# An antibody Fv against a plasmid stabilization system protein

The binder covers a largely helical surface of its target, a plasmid stabilization system protein, where aromatic and aliphatic side chains lie among charged ones.

Target sequence: MAEIVWTEEAERWLRDIHDYIASDNSVAAAKVITGIFEKSQELRRFPKIGHKYRDEPEGEIRILLYGHYRIAYLLRPSQAIDVLGVFHGALDIARYFP

Starting Fv: VH: QVQLVQSGAEVKKPGSSVKVSCKASGGIFSFDIFSWVRQAPGQGLEWMGWIMVIVRFTNYAQKFQGRVIITADESSNTAYMELNSLKSEDTAVYYCAKEHLGGSSSSGSDGIGAMDIWGQGTMVTVSS VL: DIVLTQTPLSLPVSLGDQASISCRSSQSVVNDFGNTLLHWYLQKPGQSPKLLIYKVSNRYSGVPDRFSGSGSGTDFTLKISRVEAEDLGVYFCSQNLFDVPVTFGAGTKLELK

Structure prediction before any mutation:
């Protein structure tokens, strides 16, 4: 199974998403965060389930969809996975991966 | 291996406060939910509240609302429970327990979704 | 709050007996993802609770196969096919639905006759 590490930036994205939703509904915010995290854990068995976005020297950047959220991750040649960020579908993902 | 090690036993007077620590070793602390559960002598288990560490979201049992503060310090991988305005009825063993975030939403055996790691317990005695 | 009612509260047995413990929930313990969040713990004297069964029927790591859980709706059962001395202690059922307080049953003491 692939090993998954969340970067500090990806954790910050989770906190930002939580805080945005929690202004209106704190239970819904916590459920969304739980769902995003749980969806990322599917990568342990299926590291290529997200669609390929871009090649990098370190591996492949891939995007896993969860509702309106996009989970960006780096799949390394070793099969290790770094979760790089989480984006709401209204954001231009290219702005965060120049 | 994940382990939870709690602070030592405490003897307190009525009206005072206690803060129990729960240090996690092994595993990823940020993606855990820590519960505090107490057990009075000869009694069952009573849930006090939990914290979702990644977003510092807390949920308290109504009985303890206003008296309990649950916090987490990611730099030391330690969860805390502070109980204020102690009464003799608060004499109990206080356990921390953890579960992994998102386990309740995953199917079958892939996610546990339960408090699977428990600390050793901390005896708090409240007497005059 | 979701009330979990365990029966019996005391279950005297001989070693090698089959044991059966019931847990009834006052309402559904199925979450929005379709998972039934009903779990079983064993607490031996002087020890912390230990998880035995999660999500009704899944054995936790290291739990012997003589332990089995079952149930549907609001009625759940823990069975021990052949009681051993190490199985003695207090068994608790528990539910942890996200948006309600976590609750435990009152416990069932499994003890020698």
């Amino acid at each position: 199974m692939a090993e998954i590490v969340w970067t500090e930036e990806a954790e910050r994205w989770l906190r930002d998403i939580h805080d945005y939703i929690a202004s209106d509904n704190s239970v819904a915010a916590a459920k969304v965060i739980t769902g995003i995290f749980e969806k990322s854990q599917e990568l342990r068995r299926f590291p290529k389930i997200g669609h390929k976005y871009r090649d990098e020297p370190e591996g492949e950047i891939r995007i896993l969809l969860y509702g309106h959220y996009r989970i960006a991750y780096l799949l390394r040649p070793s099969q290790a996975i770094d979760v790089l960020g989480v984006f709401h579908g209204a954001l231009d993902i290219a702005r965060y991966f120049p | 291996q994940v382990q939870l090690v709690q602070s030592g036993a405490e003897v307190k007077k009525p009206g005072s406060s206690v803060k129990v620590s729960c240090k996690a070793s092994g595993g990823i602390f940020s993606f855990d939910i820590f519960s505090w559960v107490r057990q009075a002598p000869g009694q069952g288990l009573e849930w006090m509240g939990w914290i979702m560490v990644i977003v510092r979201f807390t949920n308290y049992a109504q009985k303890f609302q206003g008296r309990v503060i649950i916090t987490a310090d990611e730099s030391s991988n330690t969860a805390y429970m502070e109980l204020n305005s102690l009464k003799s009825e608060d004499t109990a063993v206080y356990y921390c327990a953890k579960e992994h975030l998102g386990g309740s939403s995953s199917s079958g055996s892939d996610g546990i979704g339960a408090m699977d790691i428990w600390g050793q317990g901390t005896m708090v005695t409240v007497s005059s | 709050d979701i009330v979990l009612t365990q029966t019996p509260l005391s279950l005297p047995v001989s070693l090698g007996d089959q044991a059966s413990i019931s847990c009834r929930s006052s309402q559904s313990v199925v979450n929005d993802f379709g998972n039934t969040l009903l779990h079983w713990y064993l607490q031996k004297p002087g020890q912390s609770p230990k998880l035995l069964i999660y999500k009704v029927s899944n054995r936790y790591s290291g739990v012997p196969d003589r332990f089995s859980g079952s149930g549907s709706g609001t009625d759940f059962t823990l069975k021990i096919s052949r009681v051993e001395a190490e199985d003695l202690g207090v068994y608790f059922c528990s539910q942890n639905l996200f948006d309600v307080p976590v609750t435990f049953g009152a416990g069932t003491k499994l003890e020698l006759k």

Binder residues are labelled heavy or light and numbered sequentially along each chain, not by an antibody scheme; unlabelled residues are the target's. All structures and binding changes here are computed, not measured in the laboratory. Each mutant is built on, and compared with, the best design so far: the incumbent.

## The Glu11 and Lys31 surfaces

The mutant combining heavy p.Phe31Tyr and p.Ile54Arg is one to drop, predicted to bind far worse. In the incumbent, heavy Phe31 rests against Trp6, Glu11, Leu14 and Phe37, while heavy Ile54 touches Glu11 and bonds through its backbone to Arg15. The mutant has no reliable pose; added polarity may suit this partly hydrophobic patch poorly.

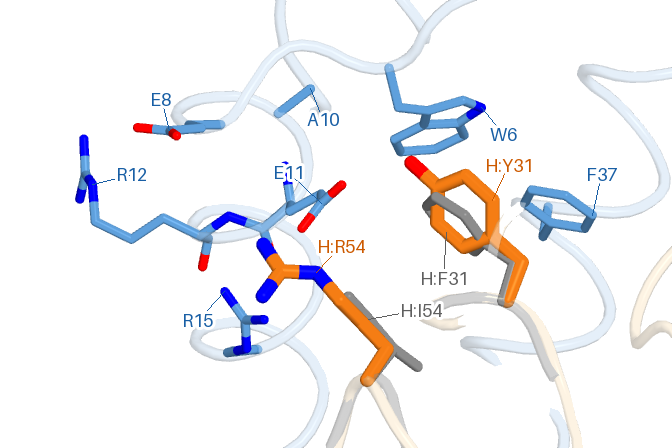
Heavy p.Phe31Tyr and p.Ile54Arg, overlaid on the earlier pose near Trp6, Glu11, Arg15 and Phe37, with old side chains gray, new ones orange and target residues blue. These views use one predicted model apiece and draw its polar contacts as dashes; only those that persist from model to model count as bonds in the text.

Heavy p.Ser30His with light p.Asp99Glu shows better predicted binding and becomes the incumbent. Both original residues merely graze the target. Heavy His30 now hydrogen-bonds to Glu11 and Arg15, and the longer light Glu99 reaches a salt bridge with Lys31. The pose also shifts: heavy Gly102, Ser104 and Ser105 gain hydrogen bonds to Gln41, Trp6 and Ile4, respectively, while heavy His100 leaves Phe37. Neither mutation can take sole credit.

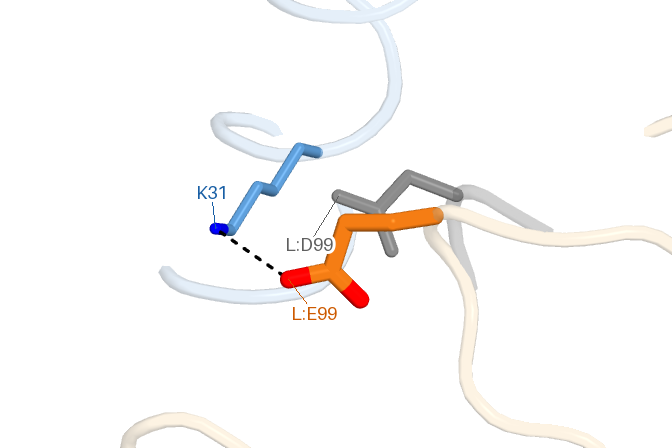
Light p.Asp99Glu beside Lys31, with the old binder overlaid on the new pose.

## The glycines of heavy CDR3

Heavy p.Gly102Tyr is predicted to disfavor binding. The ring packs against Trp6 and Phe37, but the glycine's backbone bond to Gln41 disappears, as do the bonds from heavy Ser104 and Ser105 to the target's backbone. The added bulk seems to cost the loop its fit.

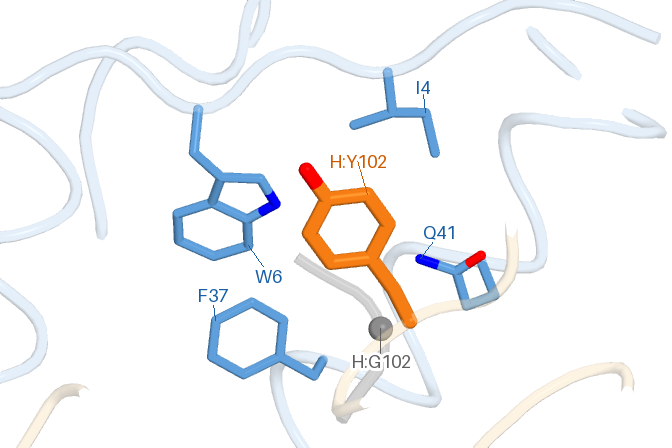
Heavy p.Gly102Tyr with Ile4, Trp6, Phe37 and Gln41.

Heavy p.Gly113Asn likely makes the binder far looser than the incumbent. The glycine has no steady target contact, whereas asparagine hydrogen-bonds to Glu38. Yet the same loop bonds to Gln41, Trp6 and Ile4 are lost, suggesting that glycine permits a conformation its neighbors need.

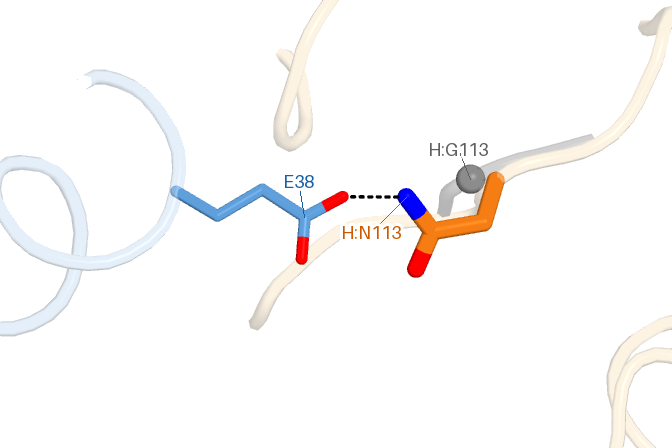
Heavy p.Gly113Asn beside Glu38.

## Heavy CDR1 at Glu11

The heavy p.His30Arg mutant is a keeper, predicted to bind better, and becomes the incumbent. Histidine's hydrogen bonds to Glu11 and Arg15 give way to packing and a salt bridge with Glu11. Pairing a long cation with this carboxylate apparently outweighs the accompanying loss of heavy Ser105's bonds to Ile4 and Arg44.

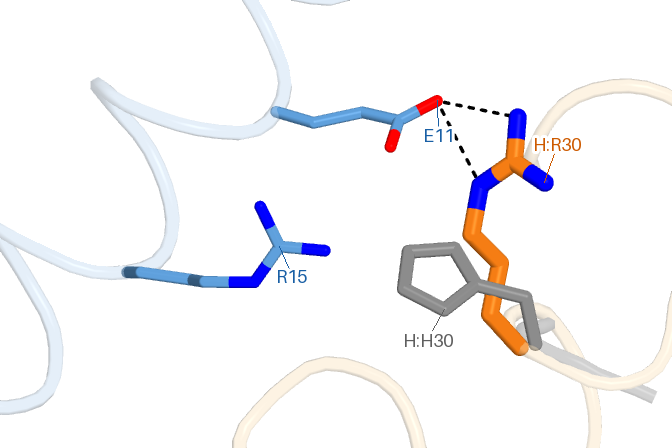
Heavy p.His30Arg with Glu11 and Arg15.

## The N-terminal strand and the helical face

Heavy p.Gly103Arg with p.Ser104Ala shows far poorer predicted binding. Where glycine only brushes the target, arginine lies against Arg44, bringing like charges together. Alanine lacks a hydroxyl and loses serine's bond to the Trp6 backbone. Either change could be costly.

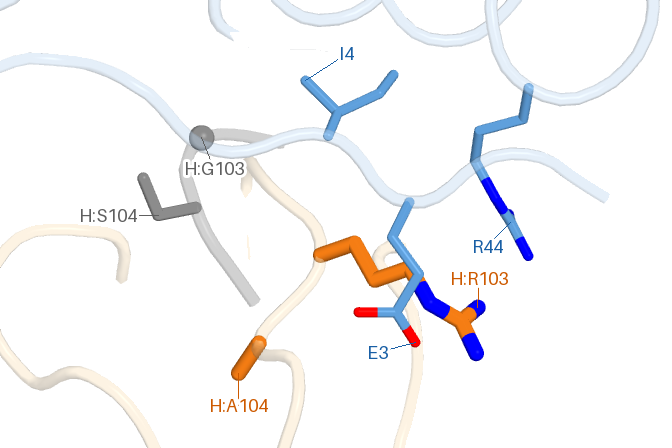
Heavy p.Gly103Arg and p.Ser104Ala near Glu3, Ile4 and Arg44, with the old binder overlaid on the new pose.

Together, heavy p.Val55Leu and p.Ser105Ile strongly disfavor binding in the prediction. Heavy Val55 sits against Arg15 and His18, and heavy Ser105 skims Glu3 and Ile4. Both replacements are larger, but without a dependable pose, crowding remains a guess.

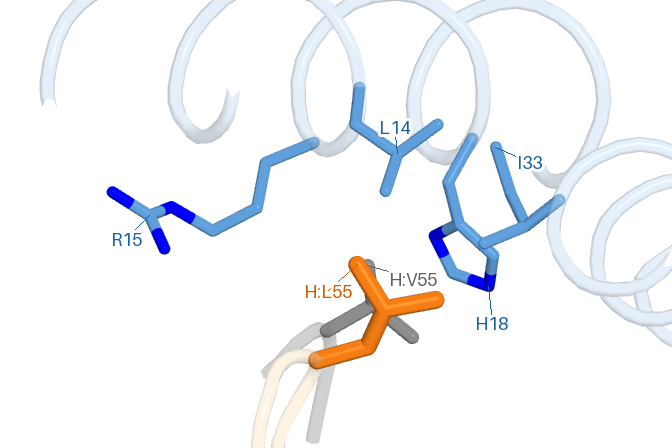
Heavy p.Val55Leu among Leu14, Arg15, His18 and Ile33.

Heavy p.Ser104Asp with light p.Glu99Asn likely gives a far looser binder, again without a trustworthy pose. Aspartate cannot donate a side-chain hydrogen bond as serine can near the Trp6 backbone. Asparagine removes a negative charge near Lys31, although light Glu99 makes only glancing contact in this incumbent.

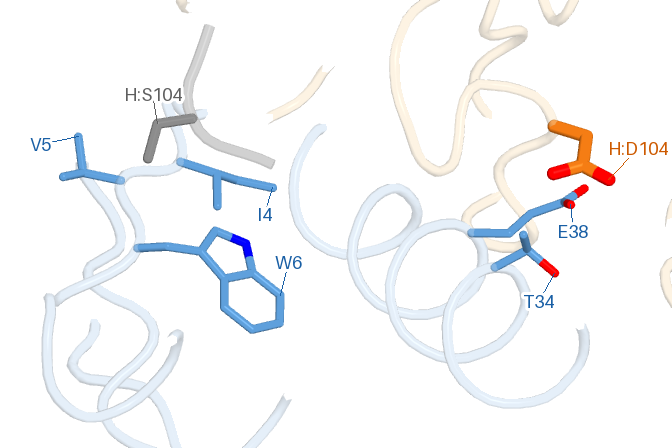
Heavy p.Ser104Asp, overlaid on the earlier pose near Ile4, Val5 and Trp6.

The mutant carrying heavy p.Phe57Leu and light p.Asp32Val is dropped, with far worse predicted binding. Leucine keeps the ring's contact with Ala30 but exchanges Ser26 for His18. Valine hardly reaches Lys31, with which aspartate forms a salt bridge. Losing that pair is a plausible cause, though not an isolated one.

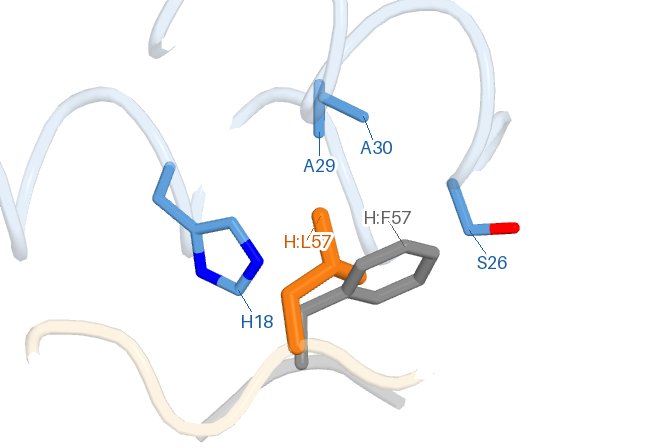
Heavy p.Phe57Leu with His18, Ser26, Ala29 and Ala30.

## Heavy CDR3 over Phe37

Heavy p.Leu101Phe with p.Ser104Arg shows much poorer predicted binding. Leucine lies on Thr34 and Phe37, while phenylalanine lies on Ile33 and Phe37. Arginine finds no lasting contact to replace serine's bond to Trp6, and light Asn35 loses its hydrogen bond to Glu38.

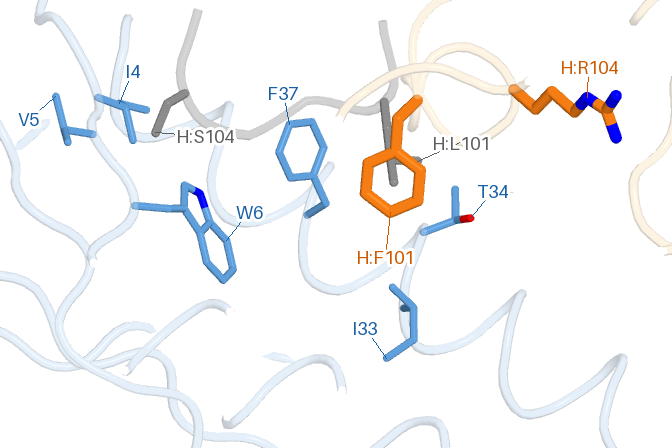
Heavy p.Leu101Phe and p.Ser104Arg near Trp6, Ile33, Thr34 and Phe37.

Heavy p.Leu101Ile with p.Ser105Arg is predicted to disfavor binding strongly. Isoleucine retains Phe37 but not Thr34. Arginine, like serine, only skims Glu3 and Ile4, and it also approaches the like-charged Arg44. These modest changes do not fully explain so large a decline.

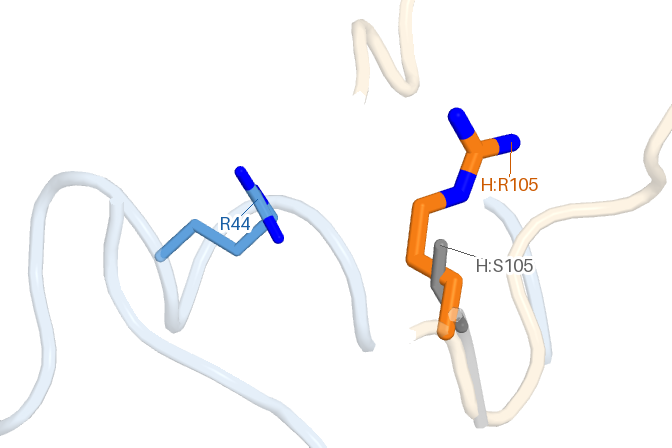
Heavy p.Ser105Arg near Arg44.

Heavy p.Leu101Phe with p.Ser105Ala likely makes the binder much looser. Alanine gains a backbone hydrogen bond with Ile4, but phenylalanine keeps only Phe37 of leucine's partners, and heavy Ile54 loses its own contact with that ring. Leucine's shape may suit this site best, although heavy position 101 changes only alongside other mutations.

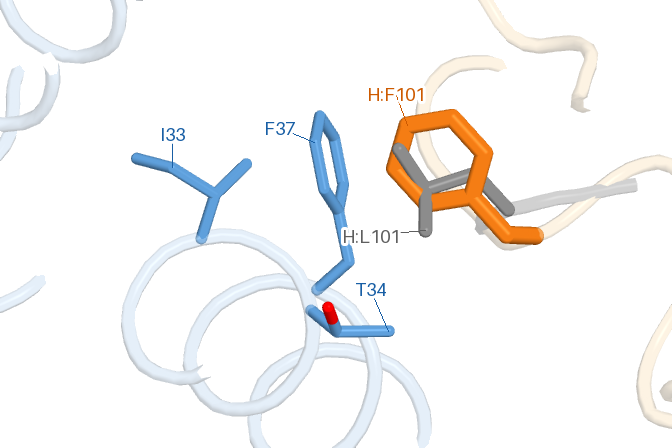
Heavy p.Leu101Phe with Ile33, Thr34 and Phe37.

## Heavy CDR1 and CDR2 along the helices

The mutant pairing heavy p.Arg30Lys and p.Phe31Val is another to drop: predicted binding is far worse, and no pose is convincing. Lysine preserves the charge that pairs with Glu11, though not arginine's geometry. Valine is probably too small to span Trp6, Glu11 and Phe37 as phenylalanine does.

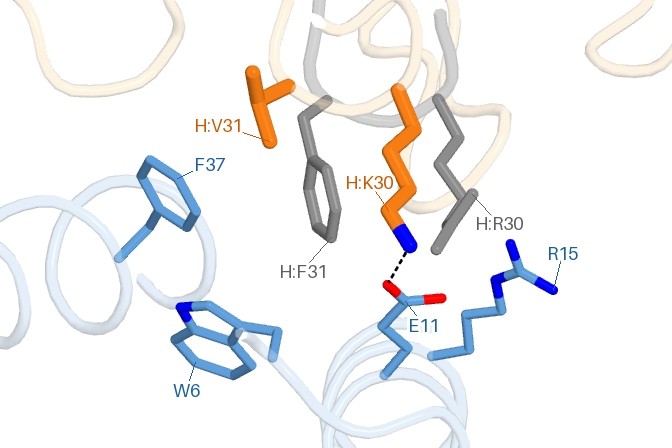
Heavy p.Arg30Lys and p.Phe31Val with Trp6, Glu11, Arg15 and Phe37.

Heavy p.Phe57Trp with p.Gly102Asp shows poorer predicted binding. Tryptophan keeps Ser26 and Ala30, adds Val27 and hydrogen-bonds to the Ser26 backbone. Aspartate, however, exchanges glycine's bond to Gln41 for contact with Phe37, a poor partner for a carboxylate. Tyrosine loses that bond too, so a requirement for glycine may mask any benefit from tryptophan.

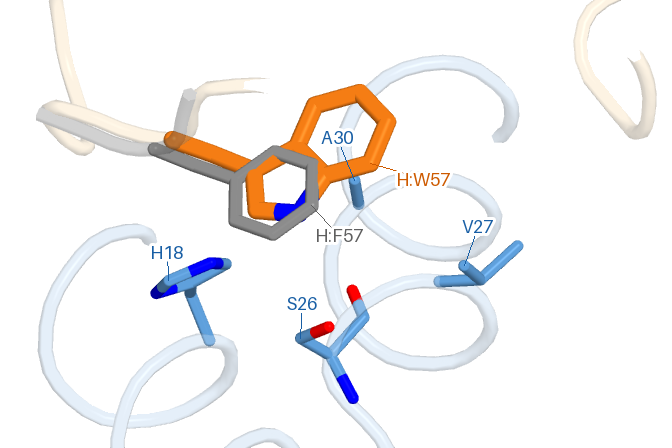
Heavy p.Phe57Trp with His18, Ser26, Val27 and Ala30.

Heavy p.Met52Leu with p.Ile54Leu favors binding in the prediction, and this mutant becomes the incumbent. Heavy Leu52 keeps methionine's contacts with Ala30 and Ile33. Heavy Leu54 exchanges Glu11 for packing against Leu14 and Arg15, retaining Phe37 and the backbone bond to Arg15. Heavy Leu101 and Ser104 gain backbone bonds to Gln41 and Ile4, respectively, while heavy Val55 leaves Arg15 and heavy Leu101 leaves Thr34. A better hydrophobic fit may underlie the gain, which belongs to the pair.

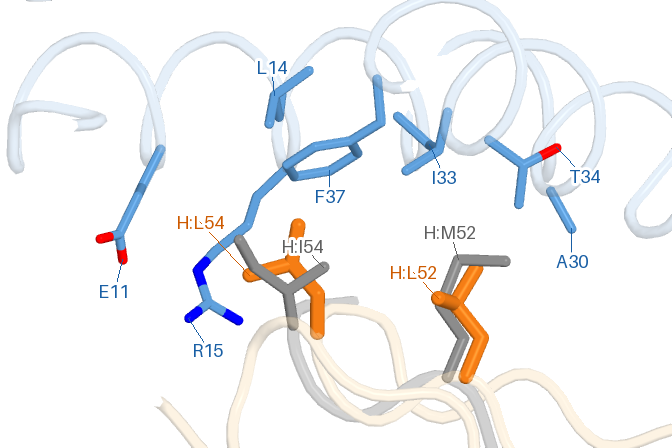
Heavy p.Met52Leu and p.Ile54Leu among Leu14, Arg15, Ala30, Ile33 and Phe37.

## From Lys31 to Arg44

Light p.Asp32Gln with p.Phe98Tyr likely makes the binder looser than the incumbent. Glutamine packs against and hydrogen-bonds to Tyr66 but gives up the Lys31 salt bridge. Tyrosine retains Thr34 while losing phenylalanine's contacts with Ala30 and Lys31. Both mutations thus withdraw from Lys31, which may explain the decline.

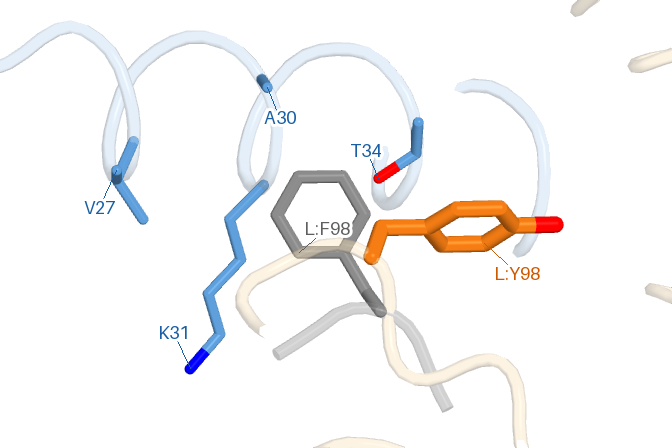
Light p.Phe98Tyr with Val27, Ala30, Lys31 and Thr34.

The heavy p.Leu101Arg and p.Asp110Lys mutant is dropped, predicted to bind far worse and lacking a credible pose. Leucine covers Phe37 and bonds through its backbone to Gln41, while aspartate lies against Arg44 and makes a backbone bond to it. Placing cations on a hydrophobic patch and beside an arginine is probably unfavorable.

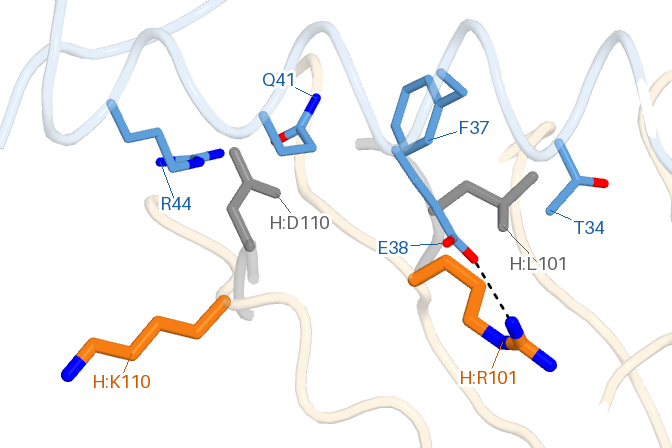
Heavy p.Leu101Arg and p.Asp110Lys near Phe37, Gln41 and Arg44.

Light p.Glu99Trp shows poorer predicted binding. In this incumbent, glutamate packs against Lys31 and forms a salt bridge with it, whereas tryptophan scarcely meets it. Heavy Leu101 also loses its bond to Gln41. The result suggests that charge serves better than bulk here.

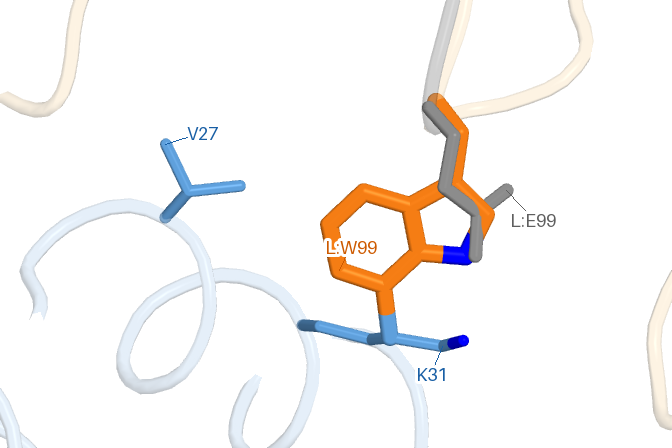
Light p.Glu99Trp with Val27 and Lys31.

## The whole interface

The best design carries heavy p.Ser30Arg, p.Met52Leu and p.Ile54Leu with light p.Asp99Glu. It has a confidently modelled interface and is predicted to bind far better than the starting Fv.

Final Fv: VH: QVQLVQSGAEVKKPGSSVKVSCKASGGIFRFDIFSWVRQAPGQGLEWMGWILVLVRFTNYAQKFQGRVIITADESSNTAYMELNSLKSEDTAVYYCAKEHLGGSSSSGSDGIGAMDIWGQGTMVTVSS VL: DIVLTQTPLSLPVSLGDQASISCRSSQSVVNDFGNTLLHWYLQKPGQSPKLLIYKVSNRYSGVPDRFSGSGSGTDFTLKISRVEAEDLGVYFCSQNLFEVPVTFGAGTKLELK

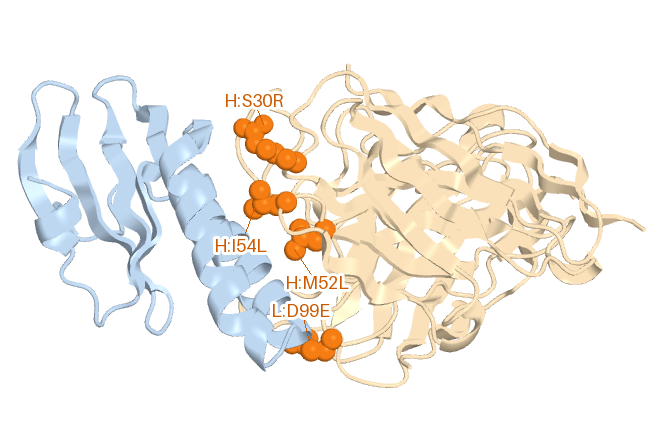
The final complex, with the target pale blue, the binder pale orange and side chains that differ from the start as orange spheres.

The predictions favor complementary charges around a hydrophobic center: arginine at heavy 30 for Glu11, and carboxylates at light 32 and 99 for Lys31. In the center, they favor phenylalanine at heavy 31 and leucines at heavy 54 and 101 around Phe37. Heavy Leu52, Val55 and Phe57 and light Phe98 extend this nonpolar cover over His18, Ala30 and their neighbors. Many of these preferences rest on paired mutations and remain tentative.

In heavy CDR3, the predictions favor glycine at 102 and 113, serine at 104 and aspartate at 110, in a loop whose backbone bonds to Ile4, Gln41 and Arg44. They argue against bulk in place of those glycines, cations near Arg44, uncharged replacements opposite Lys31, and new contacts gained at the expense of the loop's fit.